# Side-chain changes in a minibinder against an IS110-family transposase

The target was a Coriobacteriia protein containing a transposase IS116/IS110/IS902 C-terminal domain, and the sequence used may represent a single domain of it. Its binding site was a mostly helical surface of nonpolar side chains interspersed with acidic and other polar residues.

Target sequence: MPAGEDVAVRILAREIASLDADIEELDSLVADSLAGDEVYECLLTVPGIGPKTAAALVTSIDISAFRGHDELASYCGVAPSDRRSGSSIRSTSPQRGGNRQLKNLLIFSCNSLIGTDNRFGRYYGECRARGMRHSKALKAVARKRLKVIYAIMRDAVPYAA

Starting 63-residue minibinder: RTYPPERFEPYFEAAIGLAFVEEEAKGPDADTVPLLEKRRRAKLLPARALIEAIEILDEVARQ

In silico complex, binder last:
């Protein structure tokens, strides 16, 4: 390996680590700025939702634009794939890349629910017991949790187990 | 409080997309110079977007 490439890797790795620390501090400041916001605090009570996920949901989704949790699930890409509806969402908020990234965030944040003793962890286990593959089971959990998220964002109520 | 989603678009695009880029960078070539350069570049824009998001949140909190 060329000696210059070894040095470049070390420099880049150090810069990435420094940027990661700065980003973590800034994420903490975002969370501090949202502390006391009623919807944000209620979202934090949902299993598997931390400050970053709660901040993204509260700042980036206009919940009033969705008639119900099914419309939100469609928007987030976690609805059942066999939908043939021609229905359209009259939403003013979707960003070009946001729908896909929001889908990934919602599904990924459900990984911590696997094996936990709560409504969502048990539902994952039930899906697996029915023969669903991991990815499909996780998406099903994400959709089930999104119904709760929708109600919380609309009504500003904490999670009720 | 009502948060203006359109003002948070840079925050959403940059900060949320960061986690997606990190997950994609876990392949066998994760420590190559081109991929590390891509990762560093991807992290520079989120810092500015986060600073702007904090400023917007402070404005909303004062209303």
């Amino acid at each position: 390996m060329p000696a210059g490439e070894d040095v470049a890797v070390r420099i880049l790795a150090r810069e990435i680590a420094s940027l990661d620390a700065d980003i973590e501090e800034l994420d903490s400041l975002v969370a501090d700025s949202l502390a006391g916001d009623e919807v944000y605090e209620c979202l934090l009570t949902v299993p598997g939702i931390g400050p970053k996920t709660a901040a993204a949901l509260v700042t980036s989704i206009d919940i009033s634009a969705f008639r119900g949790h099914d419309e939100l699930a469609s928007y987030c890409g976690v609805a059942p794939s066999d939908r043939r509806s021609g229905s359209s969402i009259r939403s003013t908020s979707p960003q070009r890349g946001g729908n896909r990234q929001l889908k990934n965030l919602l599904i990924f944040s459900c990984n911590s629910l696997i094996g936990t003793d709560n409504r969502f962890g048990r539902y994952y286990g039930e899906c697996r017991a029915r023969g669903m593959r991991h990815s499909k089971a996780l998406k099903a959990v994400a959709r089930k949790r999104l119904k709760v998220i929708y109600a919380i964002m609309r009504d500003a109520v904490p999670y009720a187990a | 409080r009502t948060y203006p989603p359109e003002r948070f678009e840079p925050y959403f695009e940059a900060a949320i997309g960061l986690a997606f880029v990190e997950e994609e960078a876990k392949g066998p070539d994760a420590d190559t110079v081109p991929l590390l350069e891509k990762r560093r570049r991807a992290k520079l824009l989120p810092a500015r977007a986060l600073i702007e998001a904090i400023e917007i949140l402070d404005e909303v909190a004062r209303q």

All structures and binding changes described here were predicted by computation, and none was measured.

## 1. D58E

D58E made no difference to predicted binding. In binder helix 2, D58 only grazed target S33, and the longer glutamate found no stable partner, so there was probably little to lose. The starting design remained the parent sequence.

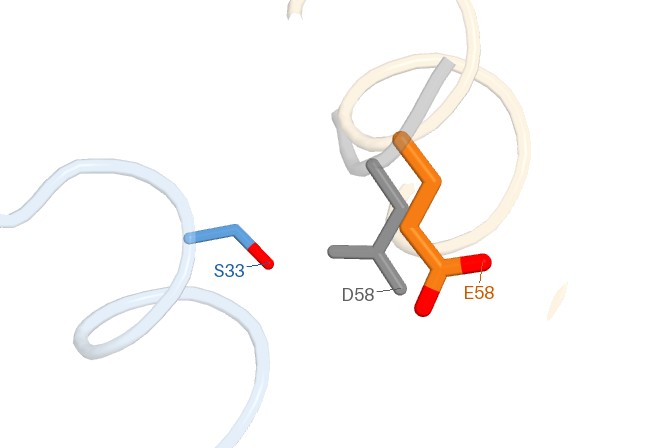
D58E beside target S33, with the old side chain in gray, the new one in orange and the target in blue. Only one of the repeated predictions is pictured each time, with dashes for its possible hydrogen bonds; only those that persist from model to model count as bonds in the text.

## 2. L36I

Between L36I and the parent sequence, predicted binding strongly favored the parent. L36, in binder helix 2, lay against target V9, L12 and I16, whereas the variant could not be placed reliably. Isoleucine is similarly nonpolar but branches nearer the backbone, which may have suited this patch or the helix less well.

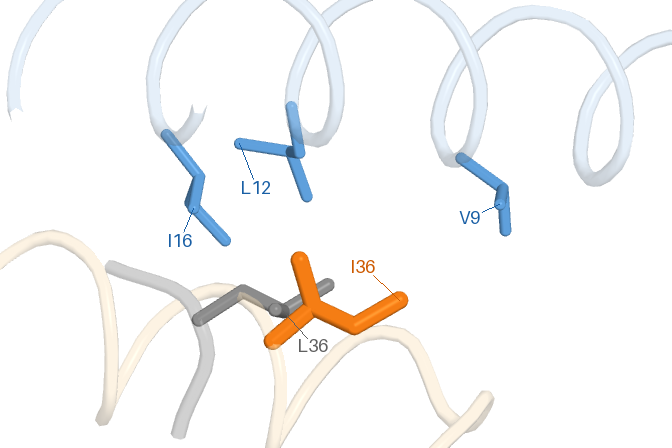
L36I with target V9, L12 and I16.

## 3. F8T

The modeled complex suggested that F8T loosened binding. F8, in binder helix 1, rested on target T59, which threonine scarcely reached. Binder F12 also shifted from target S60 and L102 to A55. New hydrogen bonds from binder Y11 and D58 to target D27 and S33, respectively, apparently did not make up for the missing phenyl ring.

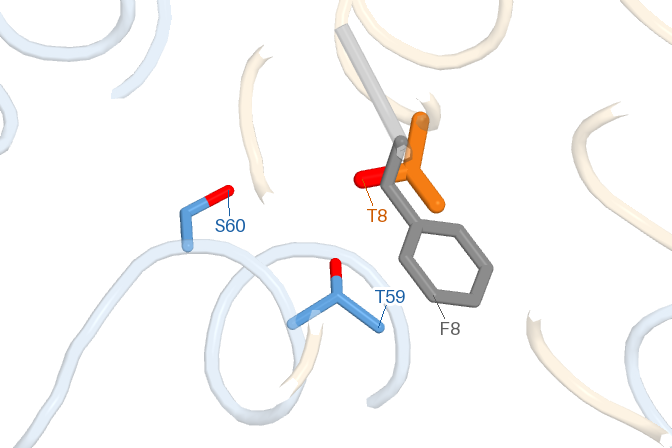
F8T with target T59 and S60.

## 4. F12L

The predicted interaction of the F12L variant was much stronger than that of the parent sequence. In binder helix 1, phenylalanine had contacted target S60 and L102, whereas leucine contacted Q101 and L102. Binder P5 also gained contact with target D62. The smaller, still nonpolar side chain probably fitted this region better, and the variant became the parent sequence.

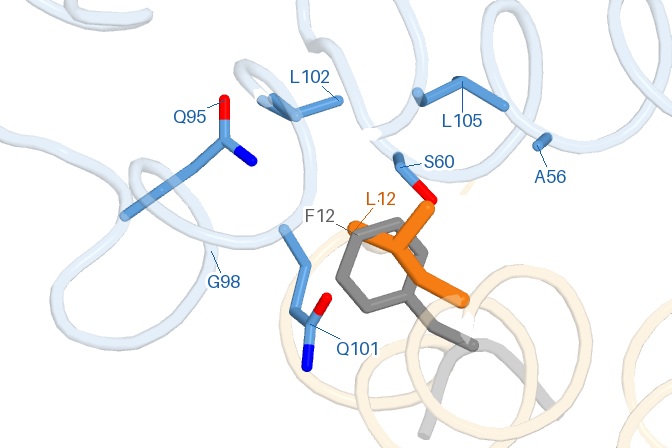
F12L among target residues including S60, Q101, L102 and L105.

## 5. Y11N

With the parent sequence as the baseline, Y11N sharply lowered predicted affinity. Y11, in binder helix 1, had covered target V30, A55 and A56, but asparagine made no lasting contact and was probably too short and polar for that surface. Binder E13 gained contact with target Q101, while binder P5 lost target D62.

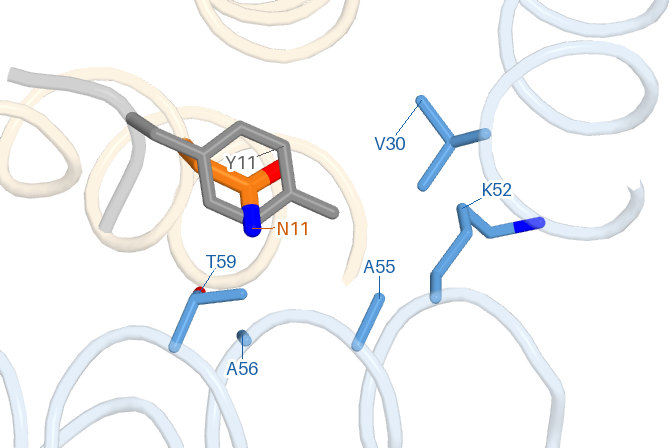
Y11N with target V30, K52, A55, A56 and T59.

## 6. L12Q

Carrying L12Q, the binder was expected to attach less firmly. Glutamine kept leucine's contacts with target Q101 and L102 and added a hydrogen bond to S60, although binder P5 lost target D62. That bond may not have repaid the cost of removing a polar amide from water.

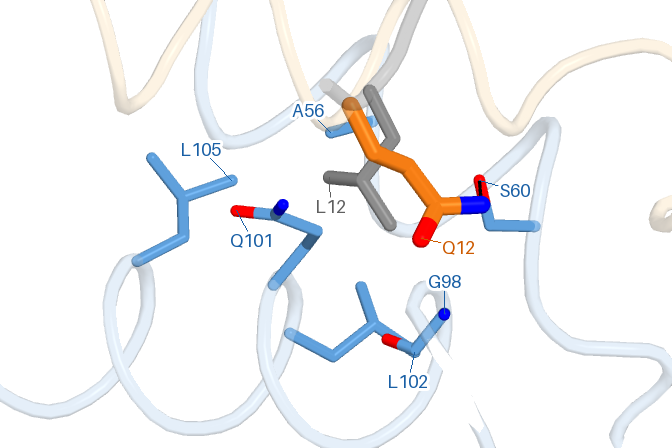
L12Q among target residues including S60, Q101 and L102.

## 7. L18P

L18P made predicted binding much weaker. L18, in binder helix 1, had leaned on target I23, and no dependable arrangement emerged for the variant complex. Proline lacks the backbone amide hydrogen that helices rely on, so it may have distorted the helix as well as removing a nonpolar contact.

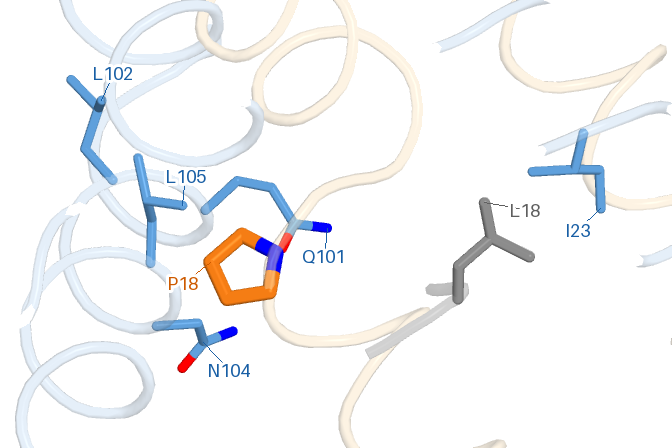
L18P overlaid on the parent's pose, with target I23, Q101, L102, N104 and L105.

## 8. F8Y

Compared with F8Y, the parent sequence had a large advantage in predicted binding. Tyrosine still contacted target T59, and binder E13 gained target Q101, but binder Y3, P5 and L57 lost their packing against target D37, D62 and V30, respectively. The added hydroxyl may have been hard to accommodate, shifting the binder. Together with F8T, this suggested a preference for an unsubstituted ring.

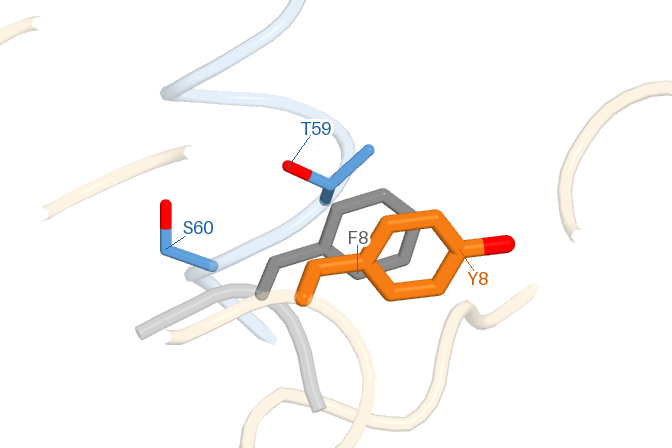
F8Y with target T59 and S60.

## 9. F20H

Modeling suggested that F20H left binding essentially unchanged. F20, in binder helix 1, lay against target N104, which histidine only brushed. Contact between the ring and this polar residue probably contributed little, and the parent sequence was kept.

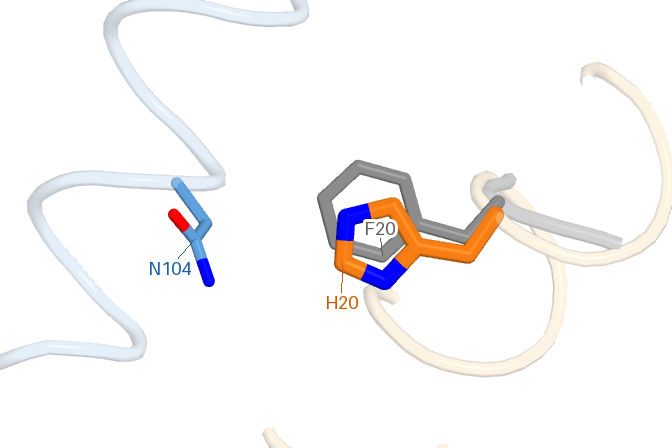
F20H beside target N104.

## 10. P5H

The P5H variant lost considerable predicted binding strength against the parent sequence. P5, early in binder helix 1, sat against target S60, D62 and Q95, whereas the variant's position on the target was uncertain. The imidazole ring may have been too bulky, although there were no reliable contacts to confirm this.

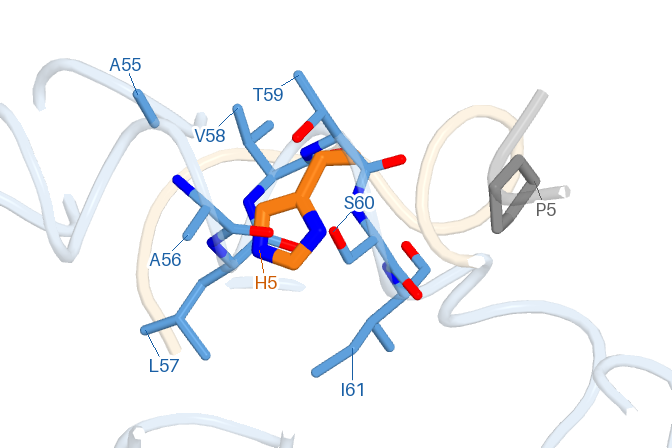
P5H overlaid on the parent's pose, with the target segment from A55 to I61.

## 11. L36E

Relative to the parent sequence, L36E greatly lowered computed affinity. Leucine had contacted target V9, L12 and I16, and the variant gave no trustworthy binding geometry. A carboxylate would be poorly suited to that nonpolar patch. Since L36I also fared badly, the position appeared to depend on leucine's shape as well as its hydrophobicity.

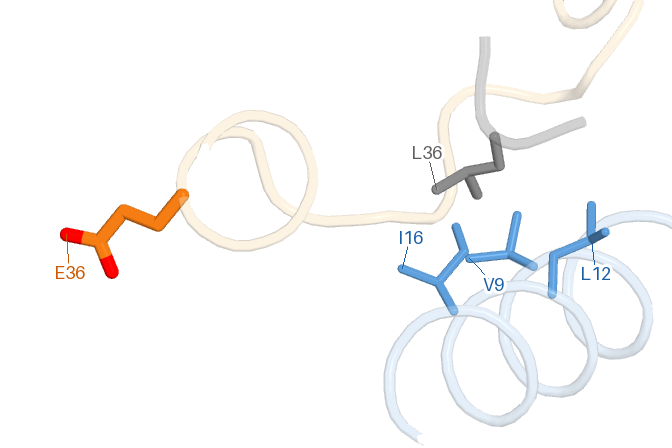
L36E overlaid on the parent's pose, with target V9, L12 and I16.

## 12. A15L

With A15L, the binder was predicted to hold the target more firmly. A15, in binder helix 1, had no consistent contact, whereas leucine reached target K52. Binder I16 gained target F108, and binder P5 lost target D62. The larger side chain may have filled space beside the hydrocarbon portion of the lysine. The change joined F12L in the parent sequence.

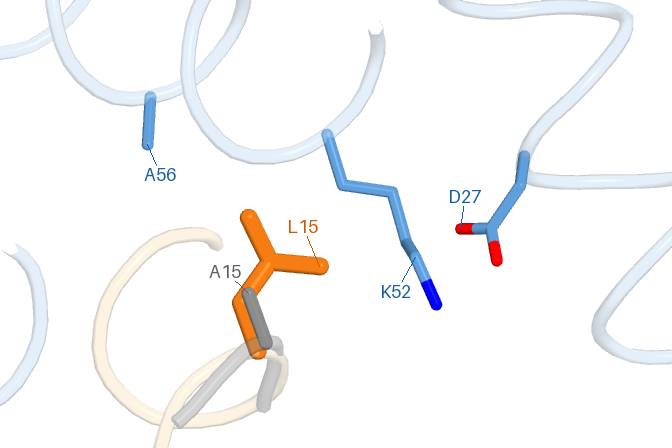
A15L with target D27, K52 and A56.

## 13. P5V

P5V made predicted binding no different. Binder P5 touched only target S60 in this parent, while valine touched T59, S60, I61, D62 and Q95. Binder I16 lost target F108, which may have offset the broader contact. Unlike histidine, the compact valine seemed to fit, but it was not carried forward.

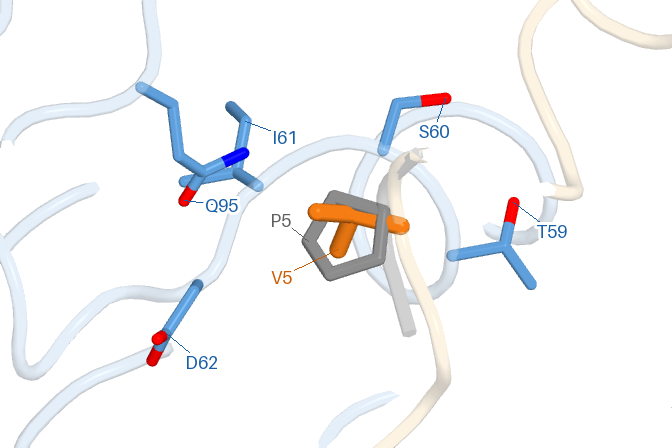
P5V with target T59, S60, I61, D62 and Q95.

## 14. P46Y

Between P46Y and the parent sequence, predicted binding favored the variant. P46, in binder helix 2, had no persistent contact in this parent, whereas tyrosine lay against target I23 and D27 and hydrogen-bonded to D27. Binder L50 and I54 gained target D27 and L26, respectively, while binder Y11, L15 and L18 lost target V30, K52 and I23.

A ring with a hydroxyl plausibly suited this mixed nonpolar and acidic surface. Removing a helical proline may also have helped, and the two effects could not be separated. The variant became the parent sequence.

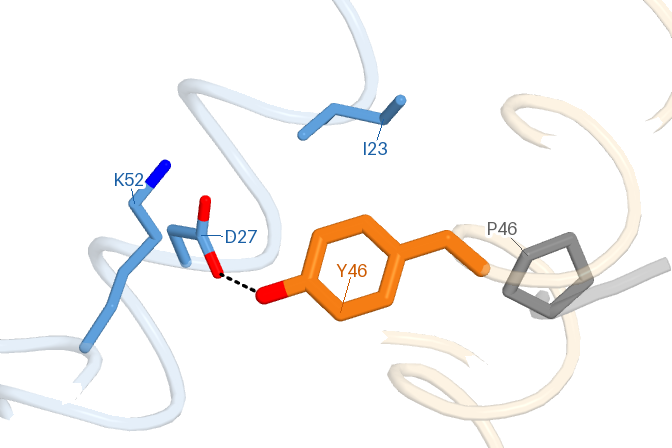
P46Y with target I23, D27 and K52.

## 15. Y3M

The modeled complex suggested that Y3M did not appreciably alter binding. Y3, in the binder's N-terminal loop, contacted target L34, D37, V58 and T59 and hydrogen-bonded to D37. Methionine retained only V58 and T59, implying that the ring and its hydrogen bond were dispensable. The parent sequence was retained.

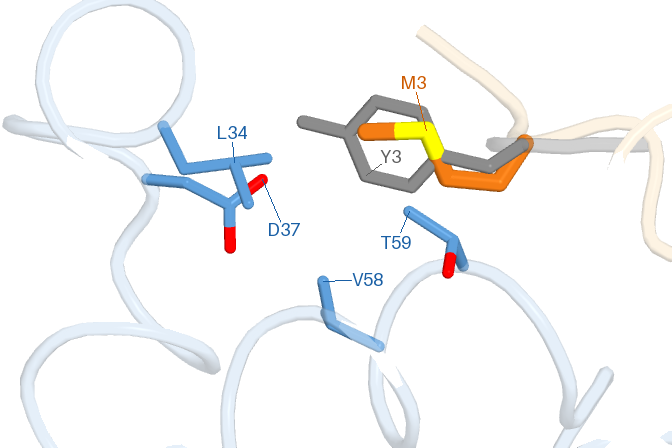
Y3M with target L34, D37, V58 and T59.

## 16. E13H

The E13H variant kept about the predicted binding strength of the parent sequence. E13, in binder helix 1, made only glancing contact with target Q101, whereas histidine formed a hydrogen bond to it. That bond may simply have replaced one to water, and the change was not adopted.

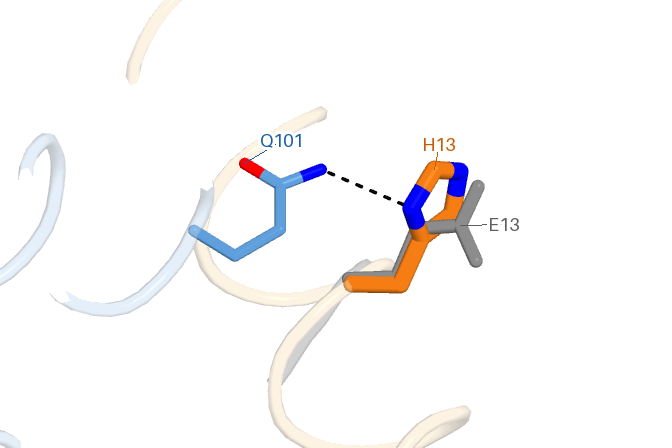
E13H beside target Q101.

## The best design and what the target favored

The best design carried F12L+A15L+P46Y. Its interface was modeled with confidence, and its predicted binding was far better than that of the starting design.

Final sequence: RTYPPERFEPYLEALIGLAFVEEEAKGPDADTVPLLEKRRRAKLLYARALIEAIEILDEVARQ

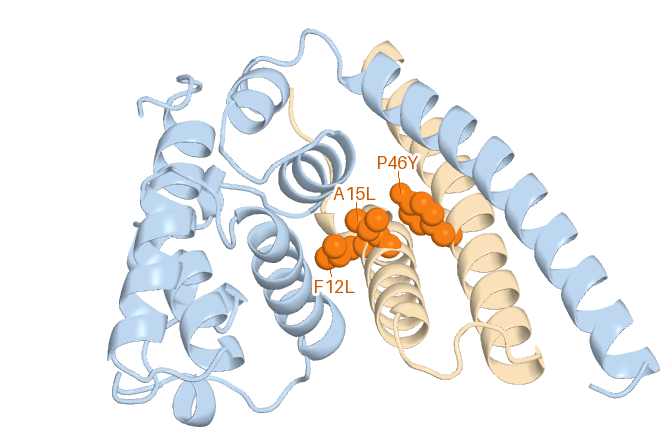
The final complex, with the target in pale blue, the binder in pale orange and the side chains of F12L+A15L+P46Y as orange spheres.

Along binder helix 1, the predictions favored closely fitted, largely nonpolar side chains: phenylalanine at position 8 against target T59, tyrosine at 11 against target A56, and leucine at 12 against target Q101, L102 and L105. Leucine was also preferred to alanine at 15 and to proline at 18, although neither leucine's direct contact persisted in the final complex.

Along binder helix 2, they favored leucine at 36 against target V9, L12 and I16, and tyrosine at 46 against target I23 and D27. Binder R40 and K43 formed salt bridges with target E15 and D20, and binder L50, I51, I54 and L57 covered the target helix from L26 to S33, but these positions were not varied.

The predictions disfavored polar replacements at binder positions 8, 12 and 36, a short polar residue at 11, histidine at 5, isoleucine at 36, and proline at 18 or 46. The changes tried at 3, 13, 20 and 58 mattered little. Overall, side-chain shape and nonpolar fit appeared to count for more than an added hydrogen bond alone.